# An antibody Fv against an Achromobacter transcriptional regulator

An arginine on a loop between helices stood out in this site on the target, a transcriptional regulator from Achromobacter (the sequence may cover just one domain). Both chains of the starting antibody Fv reached it.

Target sequence: MMNLDDSGHYGPSYPALKRAIALARTQEALARILGVTQPAINKMLRSKAPLGAHHCVRIMAQLGISRQELRPTDFWEVWPDLPRPLSTASGDNTSSNQP

Starting design: VH: EVQLVESGGGLVQPGGSLRLSCAASGFTFSDSWMNWVRQAPGKGLEWVGEIKNNNGVYTTHYAESVKGRFTISRDDSKNSLYLQMNSLKTEDTAVYYCAREVITLTPDDVGFSYFDPWGQGTTVTVSS VL: DIVMTQTPLSLSVTPGQPASISCKSSQSFDSEFDFKYLNWVLQKPGQSPQRLIYEVSNRASGVPDRFSGSGSGTDFTLKISRVEAEDVGVYYCMQMGELITFGQGTKLEIK

Structure prediction before any mutation:
């Protein structure tokens, strides 16, 4: 089953990019929002790298998808205003700090 | 039950203004995407425009035929959608419907979009 | 703007007979990652429009299984396998890929 390790097949931005396409309705519309060509959207979807920060800001501003969702593995390193999540900083263990 | 009720239609002269309202009930209005669609007498449906709320980010889009003359707004505290129509022309004569746009994402982020429900419509007549 | 062209613009059908309505778009909707936002809407006489088919082929709740939608690319079809008197009205195809546009409508009447 190919959902055992999502990071191995797609990059960290892929789920949020798929949602962005759904909210924009088409890749062409998302390309217009980002100021890129439609083939560039296809490259972003296939990339294993995190989506560029300037695209994340445009998606947030136009479609309301957070920067944390768009770069879930490193958003705290990109944006100093966003706090580092404790569970990501402490490794792979599931955090049970909840009451 | 989910309902949309339009009001504010009437007779107005060319160049005039009119404000339509759409009262919503039975669903969480603040989360919804809303649309205006019109139908000229004896003619088909024509999309007028939309207002979407994505996590507090509000965007509007308009058909070219009304851009610059019509403004869509909403008041989430009153569960109300509005259409401000300025510089009205005789070709704006129509029944105006509001419609809720539903977008559903599957667990693998495949989306569906459709209008449900539609309101009952309010009639605008632009005539000298 | 994407233009949606319906044929025929009117149909007169004997009850129990099939009906077929074509909708052609000026642009293709097929892409590996794009969603297919092609819908069909029915407006019965004296009523507001109501959803009928969404995403090309999915029947809305309460729509009888004699209605079916199909198509891809630029060519889409709505079929009614056996027309009944309650099916009278105007059928619109509707695309939601760019801005939202409707076909001209197809009026279905009983002969």
């Amino acid at each position: 089953m190919m959902n055992l390790d999502d990071s191995g097949h797609y990059g960290p931005s892929y789920p949020a990019l798929k949602r962005a396409i759904a909210l924009a309705r088409t890749q062409e519309a998302l390309a217009r929002i980002l100021g890129v060509t439609q083939p560039a959207i296809n490259k972003m979807l296939r990339s294993k790298a995190p989506l560029g920060a300037h695209h994340c800001v445009r998606i947030m501003a136009q479609l309301g998808i957070s920067r944390q969702e768009l770069r879930p593995t490193d958003f705290w390193e990109v944006w100093p205003d966003l706090p580092r999540p404790l569970s990501t900083a402490s490794g792979d263990n599931t955090s049970s700090n909840q009451p | 039950e989910v309902q949309l009720v339009e009001s504010g239609g009437g007779l107005v002269q060319p160049g005039g203004s009119l404000r339509l309202s759409c009262a919503a009930s039975g669903f969480t209005f603040s989360d919804s995407w809303m649309n205006w669609v019109r139908q000229a007498p004896g003619k088909g449906l024509e999309w007028v425009g939309e207002i979407k709320n994505n996590n507090g980010v509000y965007t509007t889009h308009y058909a070219e035929s009304v851009k610059g003359r019509f403004t869509i707004s909403r008041d989430d505290s009153k569960n109300s959608l509005y259409l401000q129509m300025n510089s009205l022309k005789t070709e704006d004569t129509a029944v105006y419907y509001c419609a809720r746009e539903v977008i559903t994402l599957t667990p693998d982020d495949v989306g569906f979009s459709y209008f449900d429900p539609w309101g009952q419509g309010t009639t605008v007549t632009v005539s000298s | 703007d994407i233009v949606m062209t319906q044929t025929p613009l009117s149909l007169s059908v004997t009850p129990g007979q099939p009906a077929s309505i074509s909708c052609k778009s000026s642009q293709s909707f097929d892409s590996e990652f794009d969603f297919k936002y092609l819908n069909w809407v029915l407006q019965k006489p004296g009523q507001s429009p109501q959803r009928l088919i969404y995403e090309v082929s999915n029947r809305a709740s309460g729509v009888p299984d004699r209605f079916s939608g199909s198509g891809s690319g630029t060519d889409f079809t709505l079929k009614i396998s056996r027309v009944e008197a309650e099916d009278v009205g105007v059928y619109y195809c509707m695309q939601m890929g760019e801005l939202i546009t409707f076909g001209q409508g197809t009026k279905l009447e009983i002969k």

Every structure and outcome here reflects how a prediction model saw the interface, and none was measured in a laboratory. Numbering runs sequentially along each chain, without an antibody numbering scheme. Binder residues are marked heavy or light, and all others belong to the target.

The arginine, R25, began in salt bridges with heavy E50 and heavy E101. Heavy CDR3 lay against the helix carrying R19, A22 and L23, heavy CDR2 met Q62 to G64, and light CDR1 reached Q27, L45 and R46. Each design was made from the best one so far, the baseline, and compared with it.

## Heavy CDR3 and the helix around A22

The first design changed L to I at heavy position 105, and predicted affinity increased. The leucine had rested against R19, whereas the isoleucine covered A22 and L23 as well. Elsewhere, heavy K52 gained a hydrogen bond to the L23 backbone, and light F35 met K18. The two side chains are equal in size, so branching closer to the backbone probably suited the shape of this helix face. The mutation was carried forward.

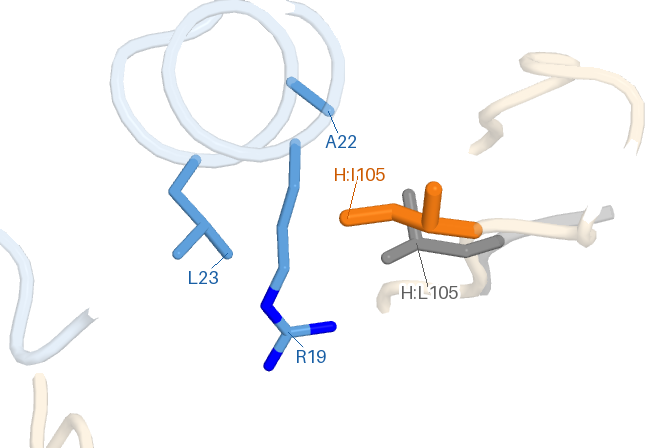
L to I at heavy position 105 beside target R19, A22 and L23, with the old side chain gray, the new one orange and target residues blue. Each close-up shows one of several predicted models, with close polar atoms joined by dashes; some don't hold up in repeat predictions, and the text doesn't count them.

Changing I to L at heavy position 103 together with T to V at heavy position 104 gave what was expected to be a stronger binder. Heavy position 103 went from grazing A22 to grazing A22 and L23, and heavy position 104 had no lasting contact in either form. Heavy D109 gained packing and a salt bridge with R19, and light F33 met I21, while heavy I105 let go of R19 and L23 and light E32 lost its salt bridge to R46. The benefit may have come indirectly, through the shape of the loop, and neither mutation could be credited alone. Both entered the baseline.

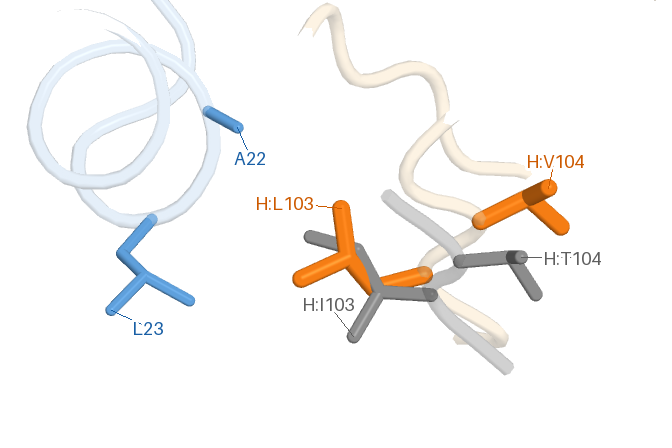
I to L at heavy position 103 and T to V at heavy position 104, with target A22 and L23.

## Both chains around R25

The next design combined E to N at heavy position 101 with M to L at light position 96. Predicted affinity decreased, and the baseline stood. Heavy E101 had formed a salt bridge with R25, which the shorter, neutral asparagine only brushed, and the bridge from heavy E50 disappeared too. Light position 96 went from faint contact with R25 and T26 to a backbone hydrogen bond with R25, and heavy S113 also bonded to that arginine. These neutral partners plausibly failed to make up for the lost charge pairing.

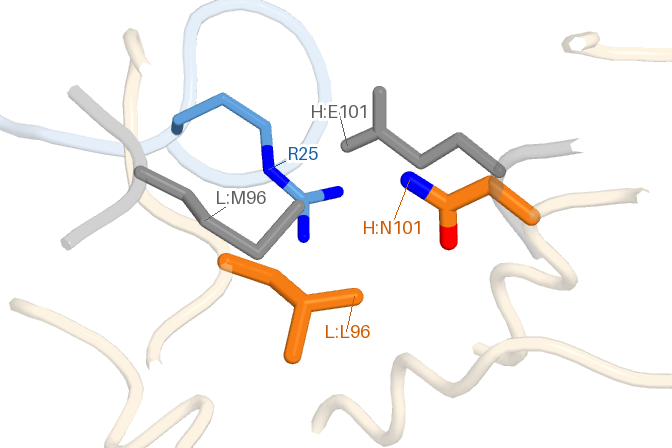
E to N at heavy position 101 and M to L at light position 96, with target R25.

With K to T at light position 36 and M to L at light position 96, the Fv was expected to be a weaker binder, and the design was set aside. Neither residue at light position 36 held steady contact with the target, and light L96 only skimmed R25. Light E32 regained its bridge to R46, but packing was lost between heavy V57 and G64, heavy D109 and P15, and light F33 and K18. These mixed changes offered no clear explanation.

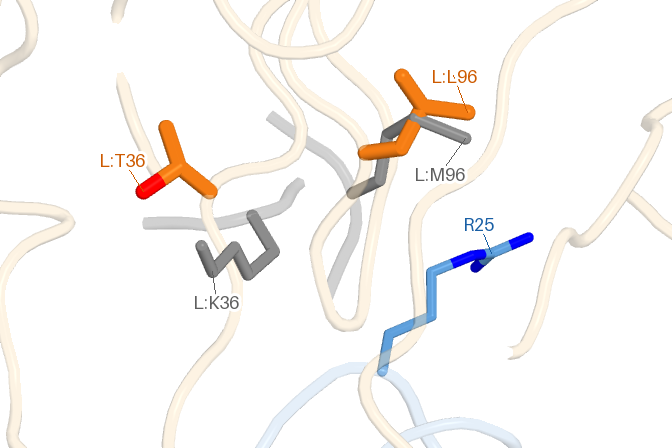
K to T at light position 36 and M to L at light position 96, with target R25.

Pairing G to A at heavy position 111 with M to L at light position 96 lowered predicted affinity, so the baseline was unchanged. The alanine grazed A22 as the glycine had, and light L96 stayed at the fringe of R25. However, heavy D108 lost its backbone hydrogen bond to K18, and heavy D109 stopped packing against P15 and R19. Glycine allows backbone angles that other residues disfavor, so replacing it may have displaced this stretch of loop.

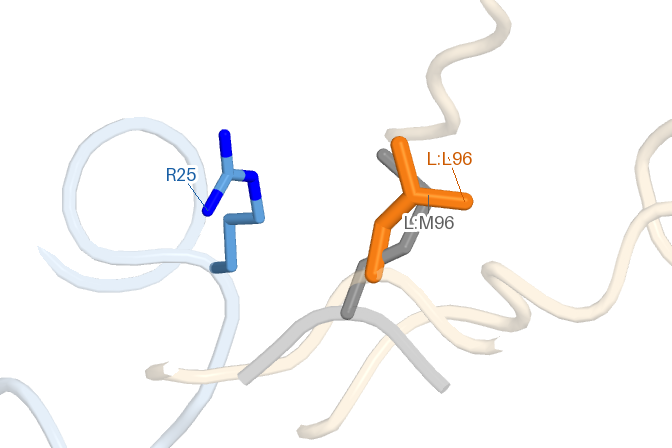
M to L at light position 96, with target R25.

A design carrying F to Y at heavy position 112 and M to L at light position 96 raised predicted affinity, and both mutations were kept. Neither aromatic ring settled against the target, and light L96 again made only slight contact with R25. The salt bridge from light E32 to R46 returned, but it had also done so in a design that fared worse, so the contacts left the gain unexplained. Light L96 had now accompanied both outcomes, which suggested that its partner mutations mattered, although it was never tested alone.

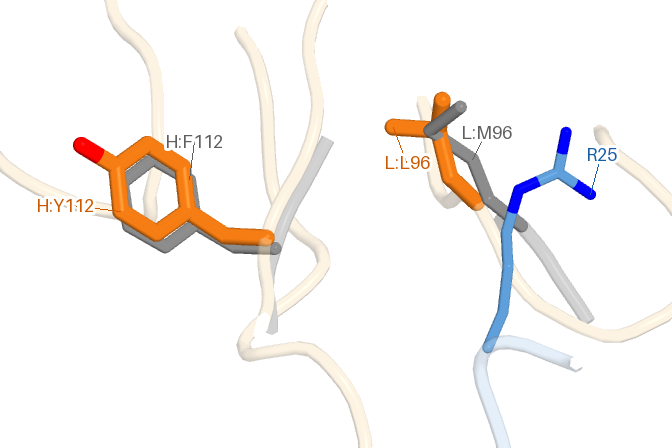
F to Y at heavy position 112 and M to L at light position 96, with target R25.

## The heavy loops at L23 and R25

On its own, N to E at heavy position 54 caused a large decrease in predicted affinity. The asparagine had nestled against L23 and L63, while the glutamate only skirted them and Q62. The binder shifted, losing the hydrogen bonds from heavy K52 and heavy N55 to the target backbone, as well as the packing of heavy W33 against R25. A longer, charged side chain probably fitted poorly against this leucine patch. The mutation was dropped.

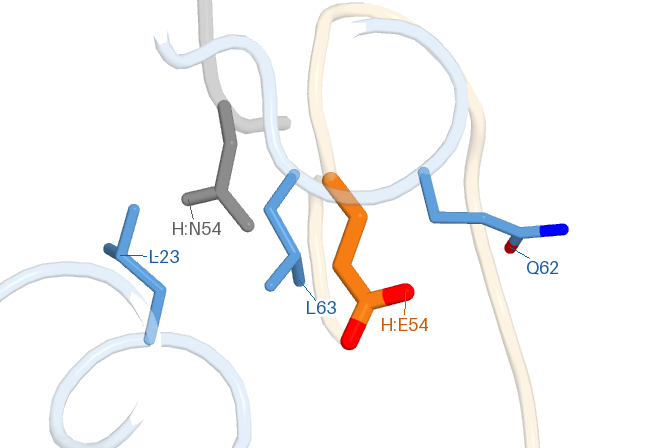
N to E at heavy position 54, with target L23, Q62 and L63.

Another design changed L to I at heavy position 103 and I to F at heavy position 105. It was expected to be a much weaker binder and was not kept. Heavy position 103 lost its faint contacts. The phenylalanine spread over R19, A22 and L23, where the isoleucine had by then rested only on A22, yet heavy D109 came away from P15 and K18. The bulky ring may have gained local contact at the expense of the rest of the loop.

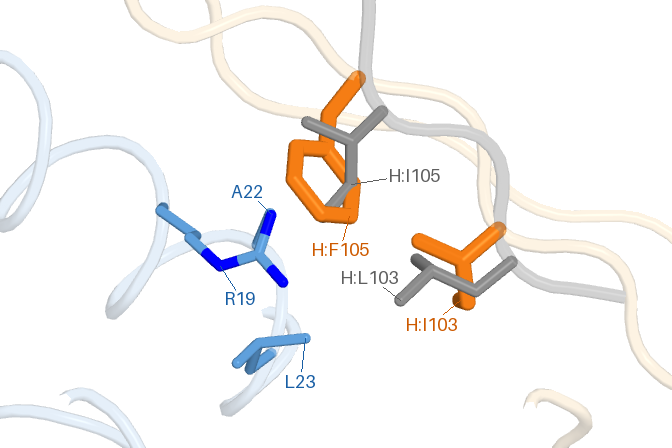
L to I at heavy position 103 and I to F at heavy position 105, with target R19, A22 and L23.

When E to L at heavy position 101 was combined with D to E at heavy position 108, predicted affinity fell sharply. The leucine could not form a salt bridge and hardly engaged R25, while heavy E108 made only glancing contact with K18 in place of a backbone hydrogen bond. Heavy N54 and heavy V57 also lost some packing. Putting a hydrocarbon beside the charged arginine was a likely cost, and neither mutation was retained.

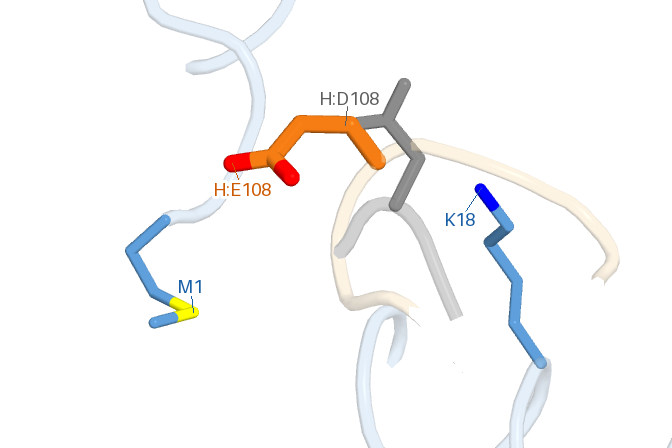
D to E at heavy position 108, with target M1 and K18.

E to Q at heavy position 101, also with D to E at heavy position 108, produced a large drop in predicted affinity and was discarded. Glutamine has nearly the shape of glutamate, but it offered R25 a hydrogen bond in place of the salt bridge. Heavy E108 had no stable contact. Every neutral replacement at heavy position 101 had fared poorly, pointing to a need for negative charge, although each came with a second mutation that could have shared the blame.

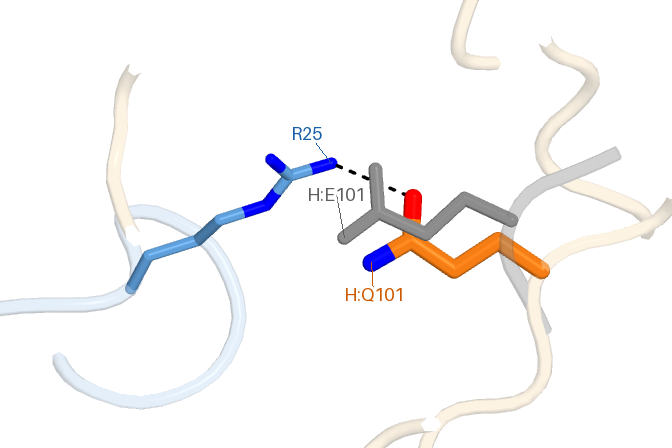
E to Q at heavy position 101, with target R25.

## The light loops and neighboring heavy CDR3

Changing E to Y at both light positions 32 and 98 decreased predicted affinity, so the glutamates stayed. Light Y32 kept the backbone hydrogen bond to Q27 and leaned on L45, but gave up contact with M2 and the salt bridge to R46. Light Y98 still lay against A29 and R32, without the bridge to R32. Packing apparently did not replace charge pairing at these arginines.

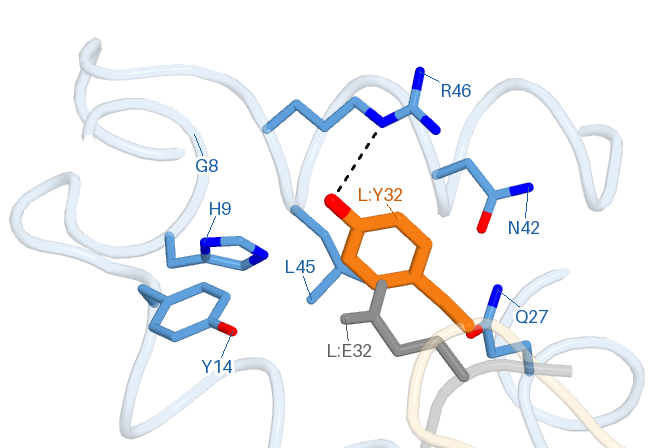
E to Y at light position 32, with target residues including Q27, L45 and R46.

The design with I to T at heavy position 105 and F to I at light position 33 was expected to bind far more weakly. The smaller, more polar threonine barely reached A22. Light F33 had filled a surface formed by Y14, K18, I21 and L45, where the isoleucine found no steady contact, and heavy D108 and heavy D109 lost their hold on K18. Reduced hydrophobic packing at either mutated position could have been responsible. Neither mutation went forward.

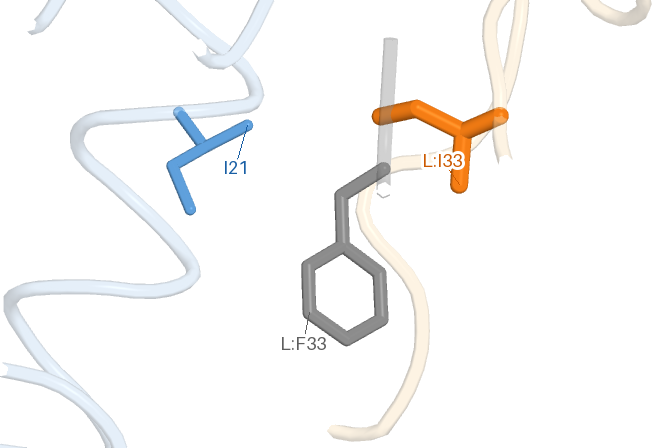
F to I at light position 33 near target I21, with the old binder laid onto the new pose.

G to Q at heavy position 111 came with L to V at light position 96, and predicted affinity decreased greatly, leaving the baseline in place. Both new residues made firmer contact than their predecessors, the glutamine with A22 and the valine with R25. However, heavy D108 lost its bond to K18, heavy D109 left P15, and light F33 left I21. The heavy-chain losses echoed those seen with alanine, supporting the idea that this loop relied on glycine.

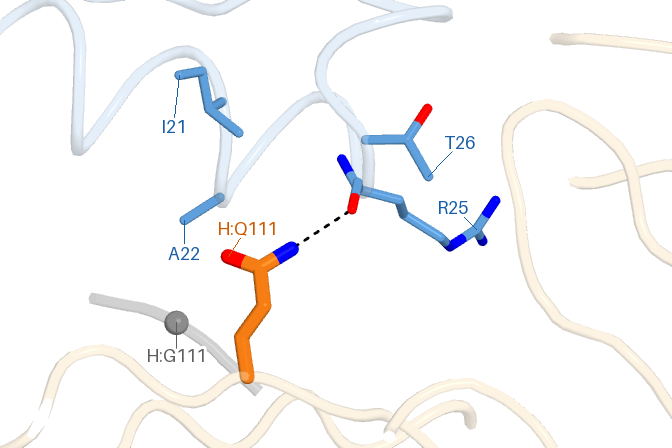
G to Q at heavy position 111, with target I21, A22, R25 and T26.

After E to H at light position 32 and F to K at light position 35, the Fv was expected to be a much weaker binder. The glutamate had engaged M2, Q27 and R46. The phenylalanine had lain against A22 and R25, with a hydrogen bond between its backbone and that of R25. Neither replacement kept a steady contact. Removing an acid and adding a lysine probably suited this arginine-rich surface poorly, as did losing the ring, and the design was dropped.

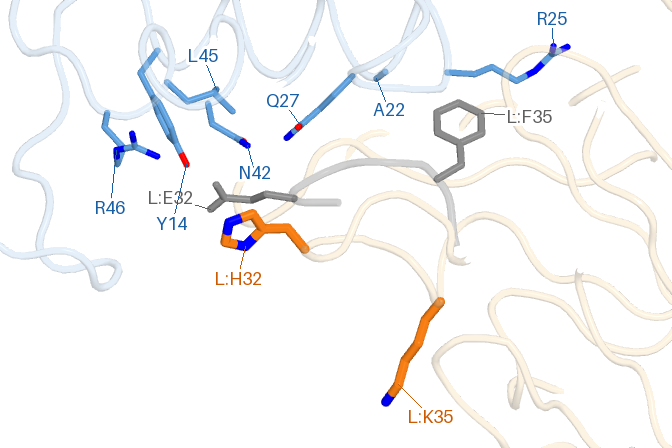
E to H at light position 32 and F to K at light position 35, with target residues including A22, R25, Q27 and R46.

## Heavy CDR2 and the helix end at L63

The single mutation V to G at heavy position 57 reduced predicted affinity steeply and was not kept. The valine had sat against A61, Q62 and G64. With glycine, the binder could not be placed reliably, so no new contacts could be read. Lost packing, a more flexible loop, or both might have been the cause.

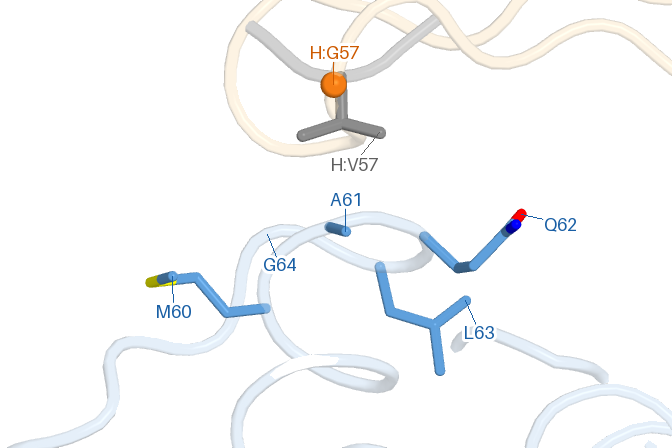
V to G at heavy position 57, with target M60 through G64.

Combining N to A at heavy position 54 with D to W at heavy position 108 gave a far lower predicted affinity, and the baseline remained. Heavy N54 had packed against L23 and L63, and the heavy D108 backbone had bonded to K18. The new complex was too uncertain to show whether trimming one side chain or enlarging the other did more harm.

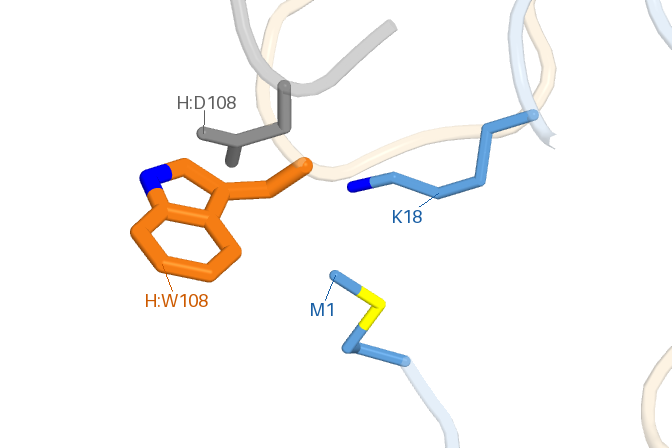
D to W at heavy position 108 near target M1 and K18, with the variant laid onto the earlier design's pose.

## The whole interface

The best design was the sixth. It carried I to L at heavy position 103, T to V at heavy position 104, L to I at heavy position 105, F to Y at heavy position 112 and M to L at light position 96. It was expected to be a much stronger binder than the start, and its interface was predicted with moderate confidence.

Final design: VH: EVQLVESGGGLVQPGGSLRLSCAASGFTFSDSWMNWVRQAPGKGLEWVGEIKNNNGVYTTHYAESVKGRFTISRDDSKNSLYLQMNSLKTEDTAVYYCAREVLVITPDDVGYSYFDPWGQGTTVTVSS VL: DIVMTQTPLSLSVTPGQPASISCKSSQSFDSEFDFKYLNWVLQKPGQSPQRLIYEVSNRASGVPDRFSGSGSGTDFTLKISRVEAEDVGVYYCMQLGELITFGQGTKLEIK

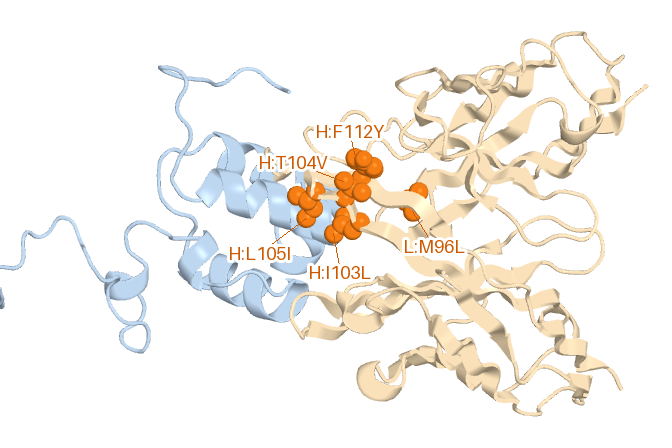
The final complex, with the target pale blue, the binder pale orange and side chains that differ from the start as orange spheres.

The predictions favored acidic partners for the target's arginines: heavy E50 and heavy E101 at R25, light E32 at R46, and light E98 at R32. Along the helix around A22, they favored isoleucine at heavy position 105 and aromatic rings at light positions 33 and 35. They also preferred glycine at heavy position 111, in a loop that held heavy D108 and heavy D109 near K18. Near L63 and G64, they favored neutral asparagine at heavy position 54 and valine at heavy position 57.

Single mutations supported the preferences at heavy positions 54, 57 and 105, while the rest were inferred from paired mutations or contacts. On that evidence, the predictions argued against neutralizing the acids, removing the light CDR1 rings, placing a charge on the leucine patch, stripping the side chain from heavy position 57, or adding bulk where heavy CDR3 met the helix, even when that bulk made new contacts.